# Antibody mutations against an actinomycete thioredoxin family protein

The antibody Fv covers a mostly helical surface on a thioredoxin family protein from Actinomycetes. A helix near the target's C-terminus supplies hydrophobic and charged side chains, bordered by the end of an earlier helix and its adjoining loop.

Target: MTATVQFDVFTSAFCGACTRTRAVLARAAEYIPGSTVVEHPIETEPDLAESLGIASTPTVIVRDSTGAEALRLTGVPNVHHVLAAGVRVLEQAPPHVPSP

Starting Fv: VH: DVQLQESGPSLVKPSQTLSLTCSVTGDTRRVYAWSWIRKFPGNRLEYMGYVLYGDYTAYNPSLKSRISITRDTSKNQYYLDLNSVTTEDTATYYCANFSGQYWGQGTLVTVSA VL: DIVLTQSPATLSVTPGNSVSLSCRASQSVGNEFHWYQQKSHESPRLLIKYASQRESGIPSRFSGSGSGTDFTLSINSVETEDFGMYFCQQTFDASRTFGGGTKLEIK

Every structure and outcome here is computed, and no binding has been measured. Numbering is sequential along each chain and follows no antibody scheme. Binder residues are labelled heavy or light. Each mutant is made from the incumbent, the best design so far, and compared with it.

## Heavy alanine 33 to aspartate, heavy phenylalanine 98 to arginine

The backbone of heavy Ala33 hydrogen bonds to target Glu91. Heavy Phe98 does likewise and rests against target Ala84, Val87 and Arg88.

Against the incumbent, this mutant loses on predicted affinity and is dropped. The Fv adopts a different pose, with heavy Arg98 bonding to target Ser12 and heavy Asp33 lacking a steady partner. The new charges probably suit neither the hydrophobic patch nor the nearby glutamate.

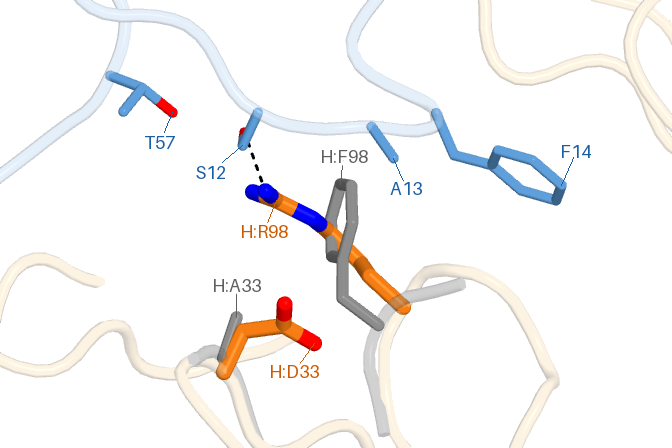
Heavy Arg98 and Asp33 (orange) appear with target Ser12, Ala13, Phe14 and Thr57 (blue), with the old side chains (gray) laid onto the new pose. Here and below, any dashes link polar atoms that lie close in one sampled model; a bond that most other predictions lack is treated as absent in the text.

## Heavy tyrosine 56 to arginine, heavy serine 99 to aspartate

Heavy Tyr56 lies against target Tyr31, His80 and Leu83, while heavy Ser99 hydrogen bonds to target Glu91 and touches Gln92.

After these mutations, the binder is expected to hold the target far more loosely than the incumbent does. No reliable pose emerges, so repulsion from the glutamate and lost aromatic packing are only plausible explanations.

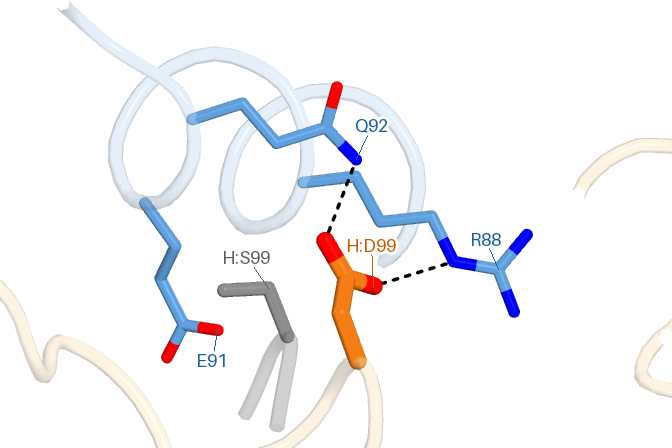
The site of heavy serine 99 to aspartate is shown with target Arg88, Glu91 and Gln92.

## Heavy arginine 29 to histidine, heavy tyrosine 32 to phenylalanine

In CDR-H1, heavy Arg29 has no lasting target contact. Heavy Tyr32 meets target Leu90 and Glu91, bonding to the latter through its backbone.

Predicted binding remains comparable, and the incumbent stays. Heavy Phe32 preserves those contacts, suggesting that the hydroxyl is dispensable, and heavy His29 is also unengaged.

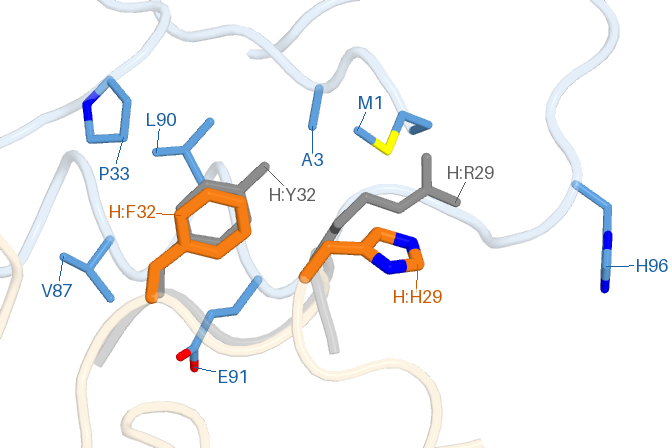
Heavy Phe32 and His29 appear with target residues including Val87, Leu90 and Glu91.

## Heavy phenylalanine 98 to tyrosine, heavy glutamine 101 to lysine

In CDR-H3, heavy Phe98 covers target Ala84, Val87 and Arg88. Heavy Gln101 bonds to the backbone of target Glu91 and touches Gln92.

The prediction is a poorer binder than the incumbent. Heavy Tyr98 retains only target Ala84 and Val87, heavy Lys101 disengages, and heavy Ala33 loses its bond to target Glu91. A thinner network around that glutamate may be responsible.

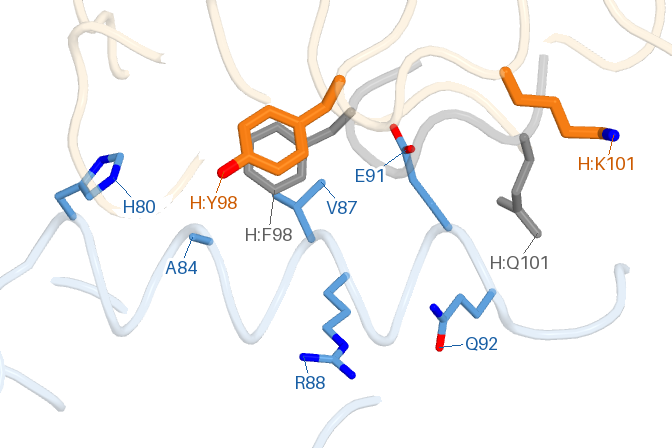
Heavy Tyr98 and Lys101 appear with target Ala84, Val87, Arg88, Glu91 and Gln92.

## Heavy glycine 54 to tyrosine, light lysine 49 to asparagine

Heavy Gly54 grazes target Tyr31, and light Lys49, a framework residue, hydrogen bonds to target Gln92.

The mutant ties with the incumbent on computed affinity and is not kept. Heavy Tyr54 leans on target Tyr31, and light Asn49 bonds to target Arg88 and Gln92. Why these added contacts bring no gain is unclear.

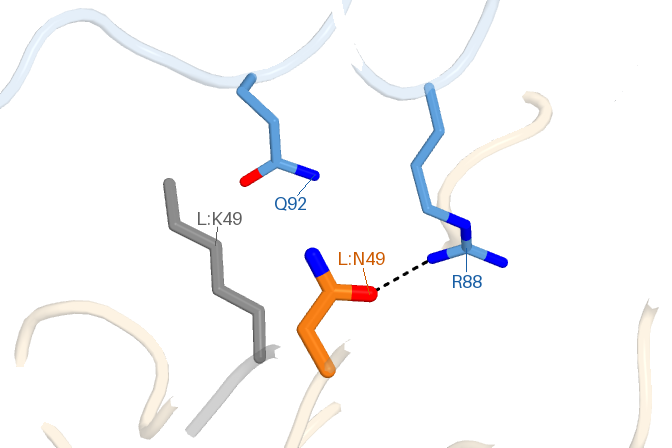
Light lysine 49 to asparagine is shown with target Arg88 and Gln92.

## Heavy alanine 33 to glycine, light threonine 91 to serine

Heavy Ala33 offers its backbone to target Glu91, while light Thr91 in CDR-L3 only brushes target Arg88.

The modelled binder now holds the target far more tightly and becomes the incumbent. Heavy Gly33 keeps the backbone bond, and light Ser91 has no steady contact. Heavy Leu52 trades target Tyr31 for Val87, and heavy Tyr53 gains target Ile32 and a bond to the Pro33 backbone, although heavy Phe98 loses its bond to target Glu91. Trimming either side chain may let the loops settle more closely.

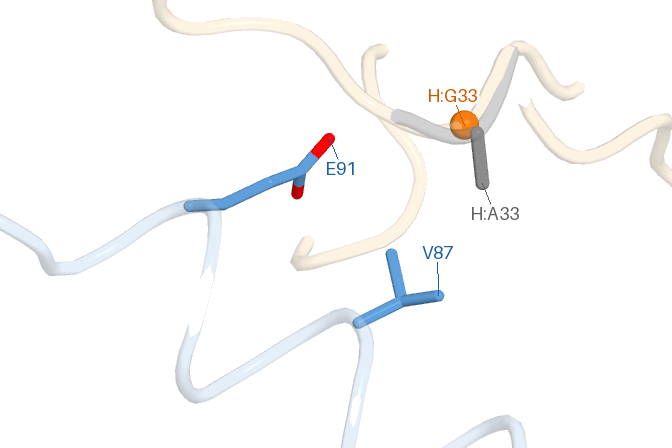
Heavy alanine 33 to glycine is shown with target Val87 and Glu91.

## Heavy glycine 33 to serine, heavy serine 99 to aspartate

Heavy Gly33 and Ser99 both hydrogen bond to target Glu91, and the serine's backbone also bonds to target Arg88.

Predicted binding deteriorates sharply, so the incumbent stands. Heavy Ser33 adds a bond to target Glu91, but heavy Asp99 merely skims target Arg88, which loses contact with heavy Phe98 and light His34. An acid facing the glutamate is a likely cause, though the mutations are not separated.

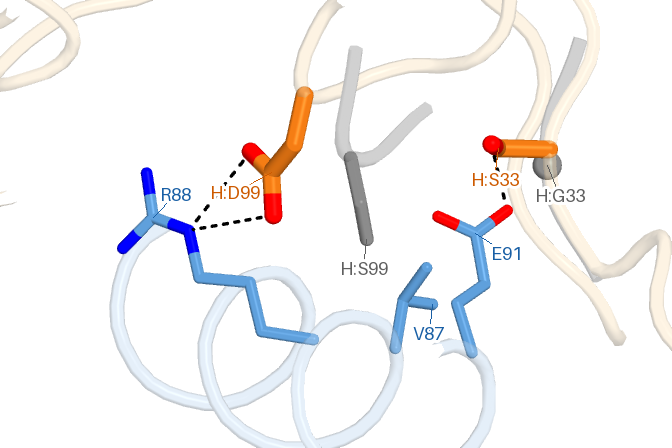
Heavy Asp99 and Ser33 appear with target Val87, Arg88 and Glu91.

## Heavy arginine 30 to leucine, light asparagine 31 to tryptophan

Heavy Arg30 hydrogen bonds to the backbone of target Ala93, and light Asn31 grazes target Arg72.

This pair is expected to make a poorer binder than the incumbent. Heavy Leu30 just reaches target Glu91, and light Trp31 finds no stable partner. A backbone bond appears between heavy Gly54 and target Tyr31, but perhaps cannot offset trading polar residues for hydrophobic ones with little to cover.

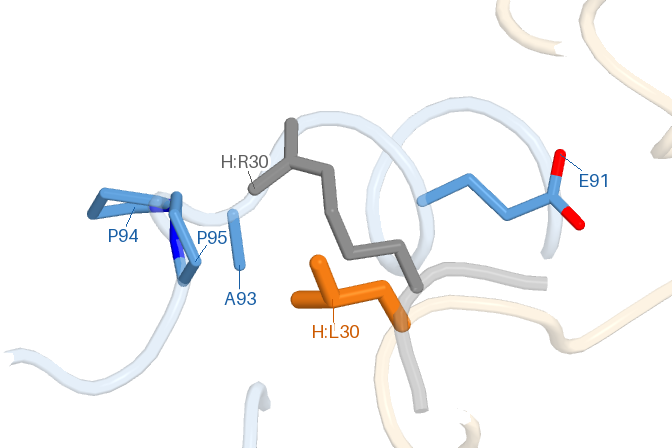
Heavy arginine 30 to leucine is shown with target Glu91, Ala93, Pro94 and Pro95.

## Heavy valine 31 to arginine, heavy aspartate 55 to threonine

Heavy Val31 lightly touches target Glu91, while heavy Asp55 in CDR-H2 has no consistent contact.

Against the incumbent, the mutant wins on predicted affinity and replaces it. Heavy Arg31 and Thr55 only brush target Glu91 and Tyr31, respectively, but the pose shifts. Heavy Tyr32 gains target Val87, and heavy Gly33 loses its bond to target Glu91. Heavy Tyr53 exchanges target Leu90 and its Pro33 bond for Tyr31 and a bond to the Leu83 backbone. The benefit may come indirectly from this reseating.

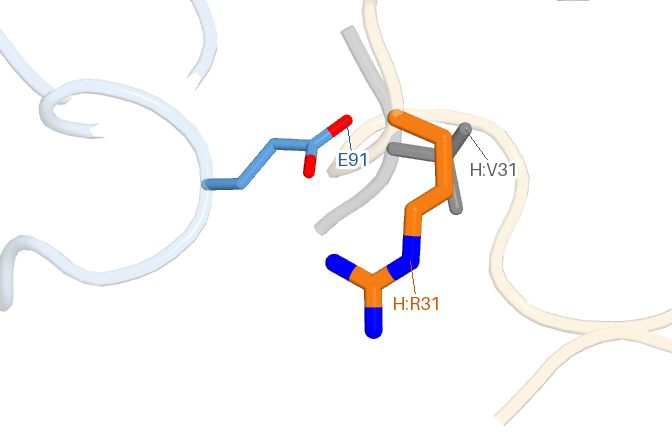
Heavy valine 31 to arginine is shown with target Glu91.

## Heavy arginine 30 to alanine, heavy tyrosine 56 to valine

Heavy Arg30 now skims target Glu91 and Ala93. Heavy Tyr56 rests on target Tyr31, Val79 and Leu83.

After the change, the binder is predicted to grip far more loosely than the incumbent. In a shifted pose, heavy Val56 swaps target Val79 for His80, and heavy Ala30 makes only glancing contacts. Despite new bonds elsewhere, heavy Tyr32 loses target Val87 and Glu91, suggesting that the smaller side chains seat the Fv less well.

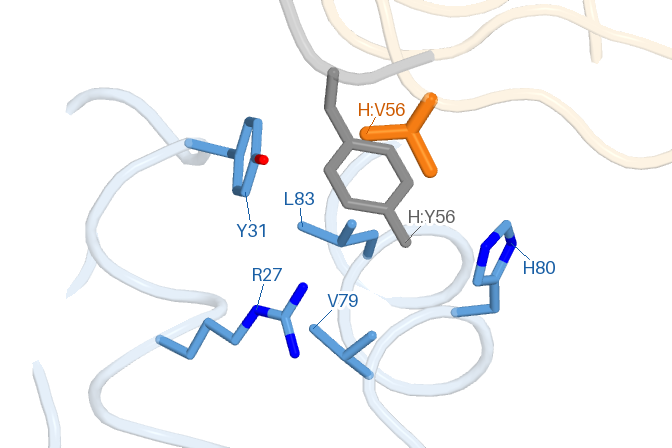
Heavy tyrosine 56 to valine is shown with target Tyr31, Val79, His80 and Leu83.

## Heavy leucine 52 to valine, heavy tyrosine 53 to isoleucine

Both old residues contact target Leu83 and Val87. Heavy Tyr53 also bonds to their backbones and reaches target Tyr31, Ile32 and Pro33.

Computed binding deteriorates greatly, and the mutant is discarded. Heavy Val52 keeps its partners, but heavy Ile53 retains only target Ile32 and Val87, and heavy Ser99 loses its bond to target Glu91. Isoleucine probably cannot replace the tyrosine's broad ring and hydroxyl.

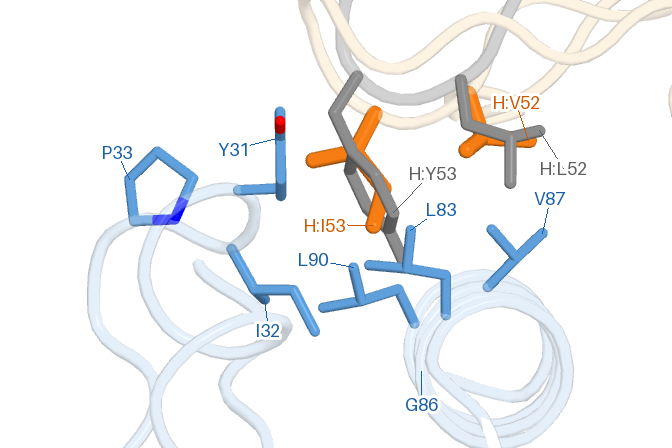
Heavy Ile53 and Val52 appear with target Tyr31, Ile32, Pro33, Leu83 and Val87.

## Heavy tyrosine 50 to histidine, heavy tyrosine 53 to arginine

Heavy Tyr50 touches and hydrogen bonds to target His80. Heavy Tyr53 spans the patch from target Tyr31 to Val87.

The predicted result is a far poorer binder than the incumbent. With no trustworthy pose, contacts cannot explain it, though burying arginine in a hydrophobic patch would plausibly be costly.

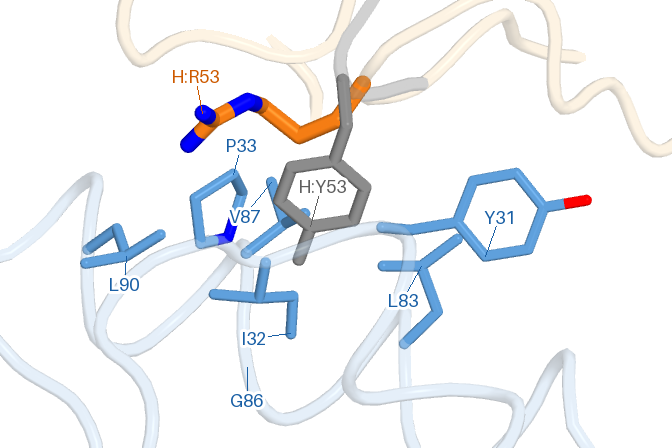
The site of heavy tyrosine 53 to arginine is shown with target Tyr31, Ile32, Leu83 and Val87.

## Light tyrosine 50 to leucine, light phenylalanine 92 to valine

Light Tyr50 in CDR-L2 lies against target Arg88, and the light Phe92 backbone bonds to target His81.

The mutant loses to the incumbent on modelled affinity. Light Leu50 still meets target Arg88, and the light Val92 backbone bonds to target His80 and His81, so the contacts leave the loss unexplained.

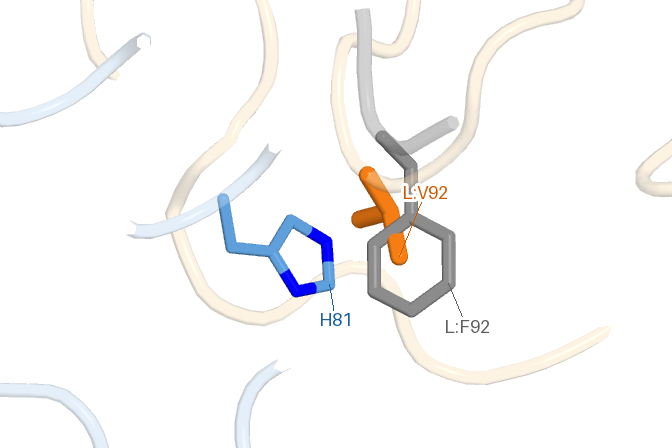
Light phenylalanine 92 to valine is shown with target His81.

## Heavy serine 99 to arginine, light asparagine 31 to aspartate

Heavy Ser99 hydrogen bonds to target Glu91, while light Asn31 in CDR-L1 has no steady partner.

With both mutations, the binder is expected to hold on more tightly and becomes the incumbent. Heavy Arg99 forms a salt bridge with target Glu91 and lies along Val87 and Gln92. Light Asp31 and Glu32 both form salt bridges with target Arg88. Complementary charge probably explains the gain, though neither mutation can be credited alone.

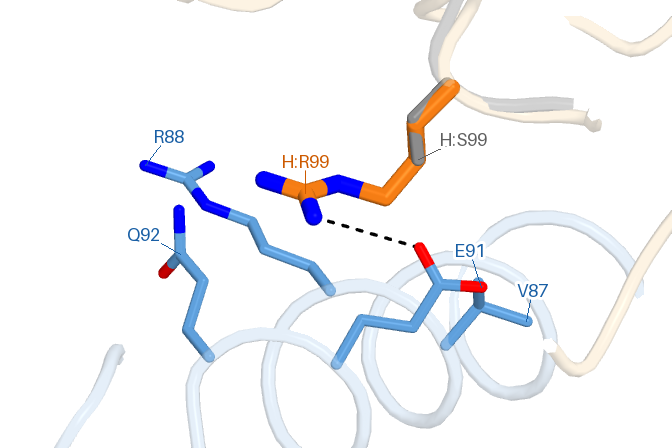
Heavy serine 99 to arginine is shown with target Val87, Arg88, Glu91 and Gln92.

## Heavy phenylalanine 98 to isoleucine, heavy arginine 99 to methionine

Heavy Phe98 covers target Ala84 and Val87. Heavy Arg99 pairs with target Glu91 and touches Val87 and Gln92.

Predicted binding falls far below the incumbent's. Heavy Ile98 only grazes target Val87 and Glu91, and heavy Met99 keeps just target Val87. Losing the ring and the salt bridge together probably loosens CDR-H3.

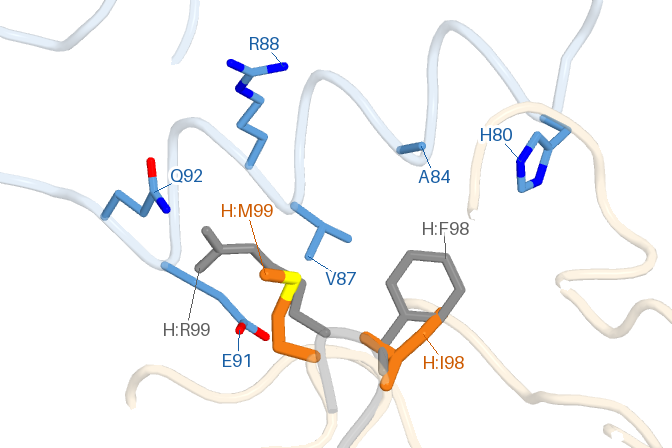
Heavy Met99 and Ile98 appear with target Ala84, Val87, Glu91 and Gln92.

## Heavy tyrosine 50 to tryptophan, heavy tyrosine 53 to isoleucine

Heavy Tyr50 bonds to target His80, and heavy Tyr53 sits among target Tyr31, Ile32, Leu83 and Val87.

This is predicted to be a far poorer binder than the incumbent. Heavy Trp50 contacts target His80 and Leu83 without the hydrogen bond, and heavy Ile53 scarcely reaches target Tyr31. Heavy Arg99 and light Asp31 lose their salt bridges, suggesting that CDR-H2 helps position the other loops.

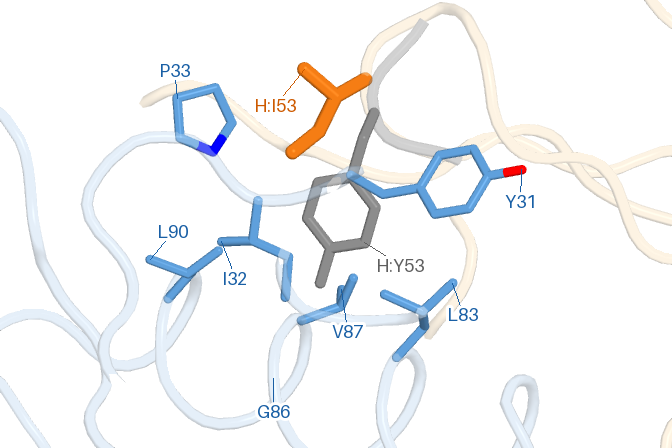
Heavy tyrosine 53 to isoleucine is shown with target Tyr31, Ile32, Leu83 and Val87.

## The final design and what the predictions favor

The best design carries heavy Arg31, Gly33, Thr55 and Arg99 with light Asp31 and Ser91. It is predicted to bind far better than the starting Fv, through a confidently modelled interface.

Final Fv: VH: DVQLQESGPSLVKPSQTLSLTCSVTGDTRRRYGWSWIRKFPGNRLEYMGYVLYGTYTAYNPSLKSRISITRDTSKNQYYLDLNSVTTEDTATYYCANFRGQYWGQGTLVTVSA VL: DIVLTQSPATLSVTPGNSVSLSCRASQSVGDEFHWYQQKSHESPRLLIKYASQRESGIPSRFSGSGSGTDFTLSINSVETEDFGMYFCQQSFDASRTFGGGTKLEIK

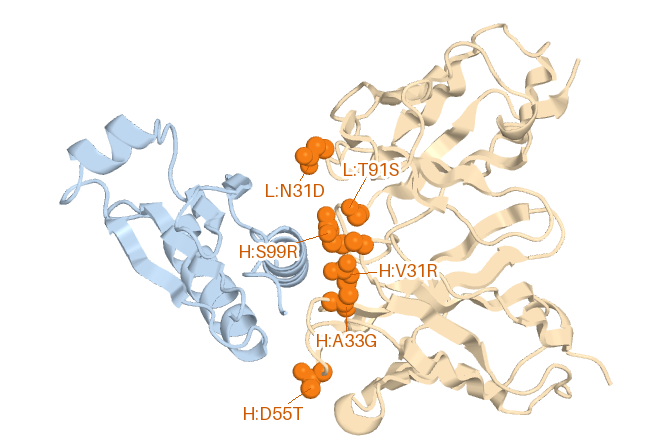
The final complex shows the target in pale blue and the binder in pale orange, with side chains that differ from the start as orange spheres.

The predictions favor aromatic cover over the target's hydrophobic patch. Heavy Tyr53 combines packing with bonds to the backbones of target Leu83 and Val87, supported by heavy Leu52, Tyr56 and Phe98. Heavy Tyr50 offers a hydrogen bond to target His80, while heavy position 32 appears to accept tyrosine or phenylalanine beside target Leu90 and Glu91.

Around this patch, they favor opposite charges: arginine at heavy 99 for target Glu91, and acids at light 31 and 32 for target Arg88, which light Tyr50 also touches. Small residues at heavy 33 and light 91 are favored together, as are heavy Arg31 and Thr55, probably for how they seat the loops.

Because every mutant changes a pair of residues, these preferences are inferences. The predictions argue against aspartate at heavy 99, against arginine or smaller aliphatic residues replacing the rings at heavy 53, 56 and 98, and against hydrophobic residues at the rim with nothing to cover.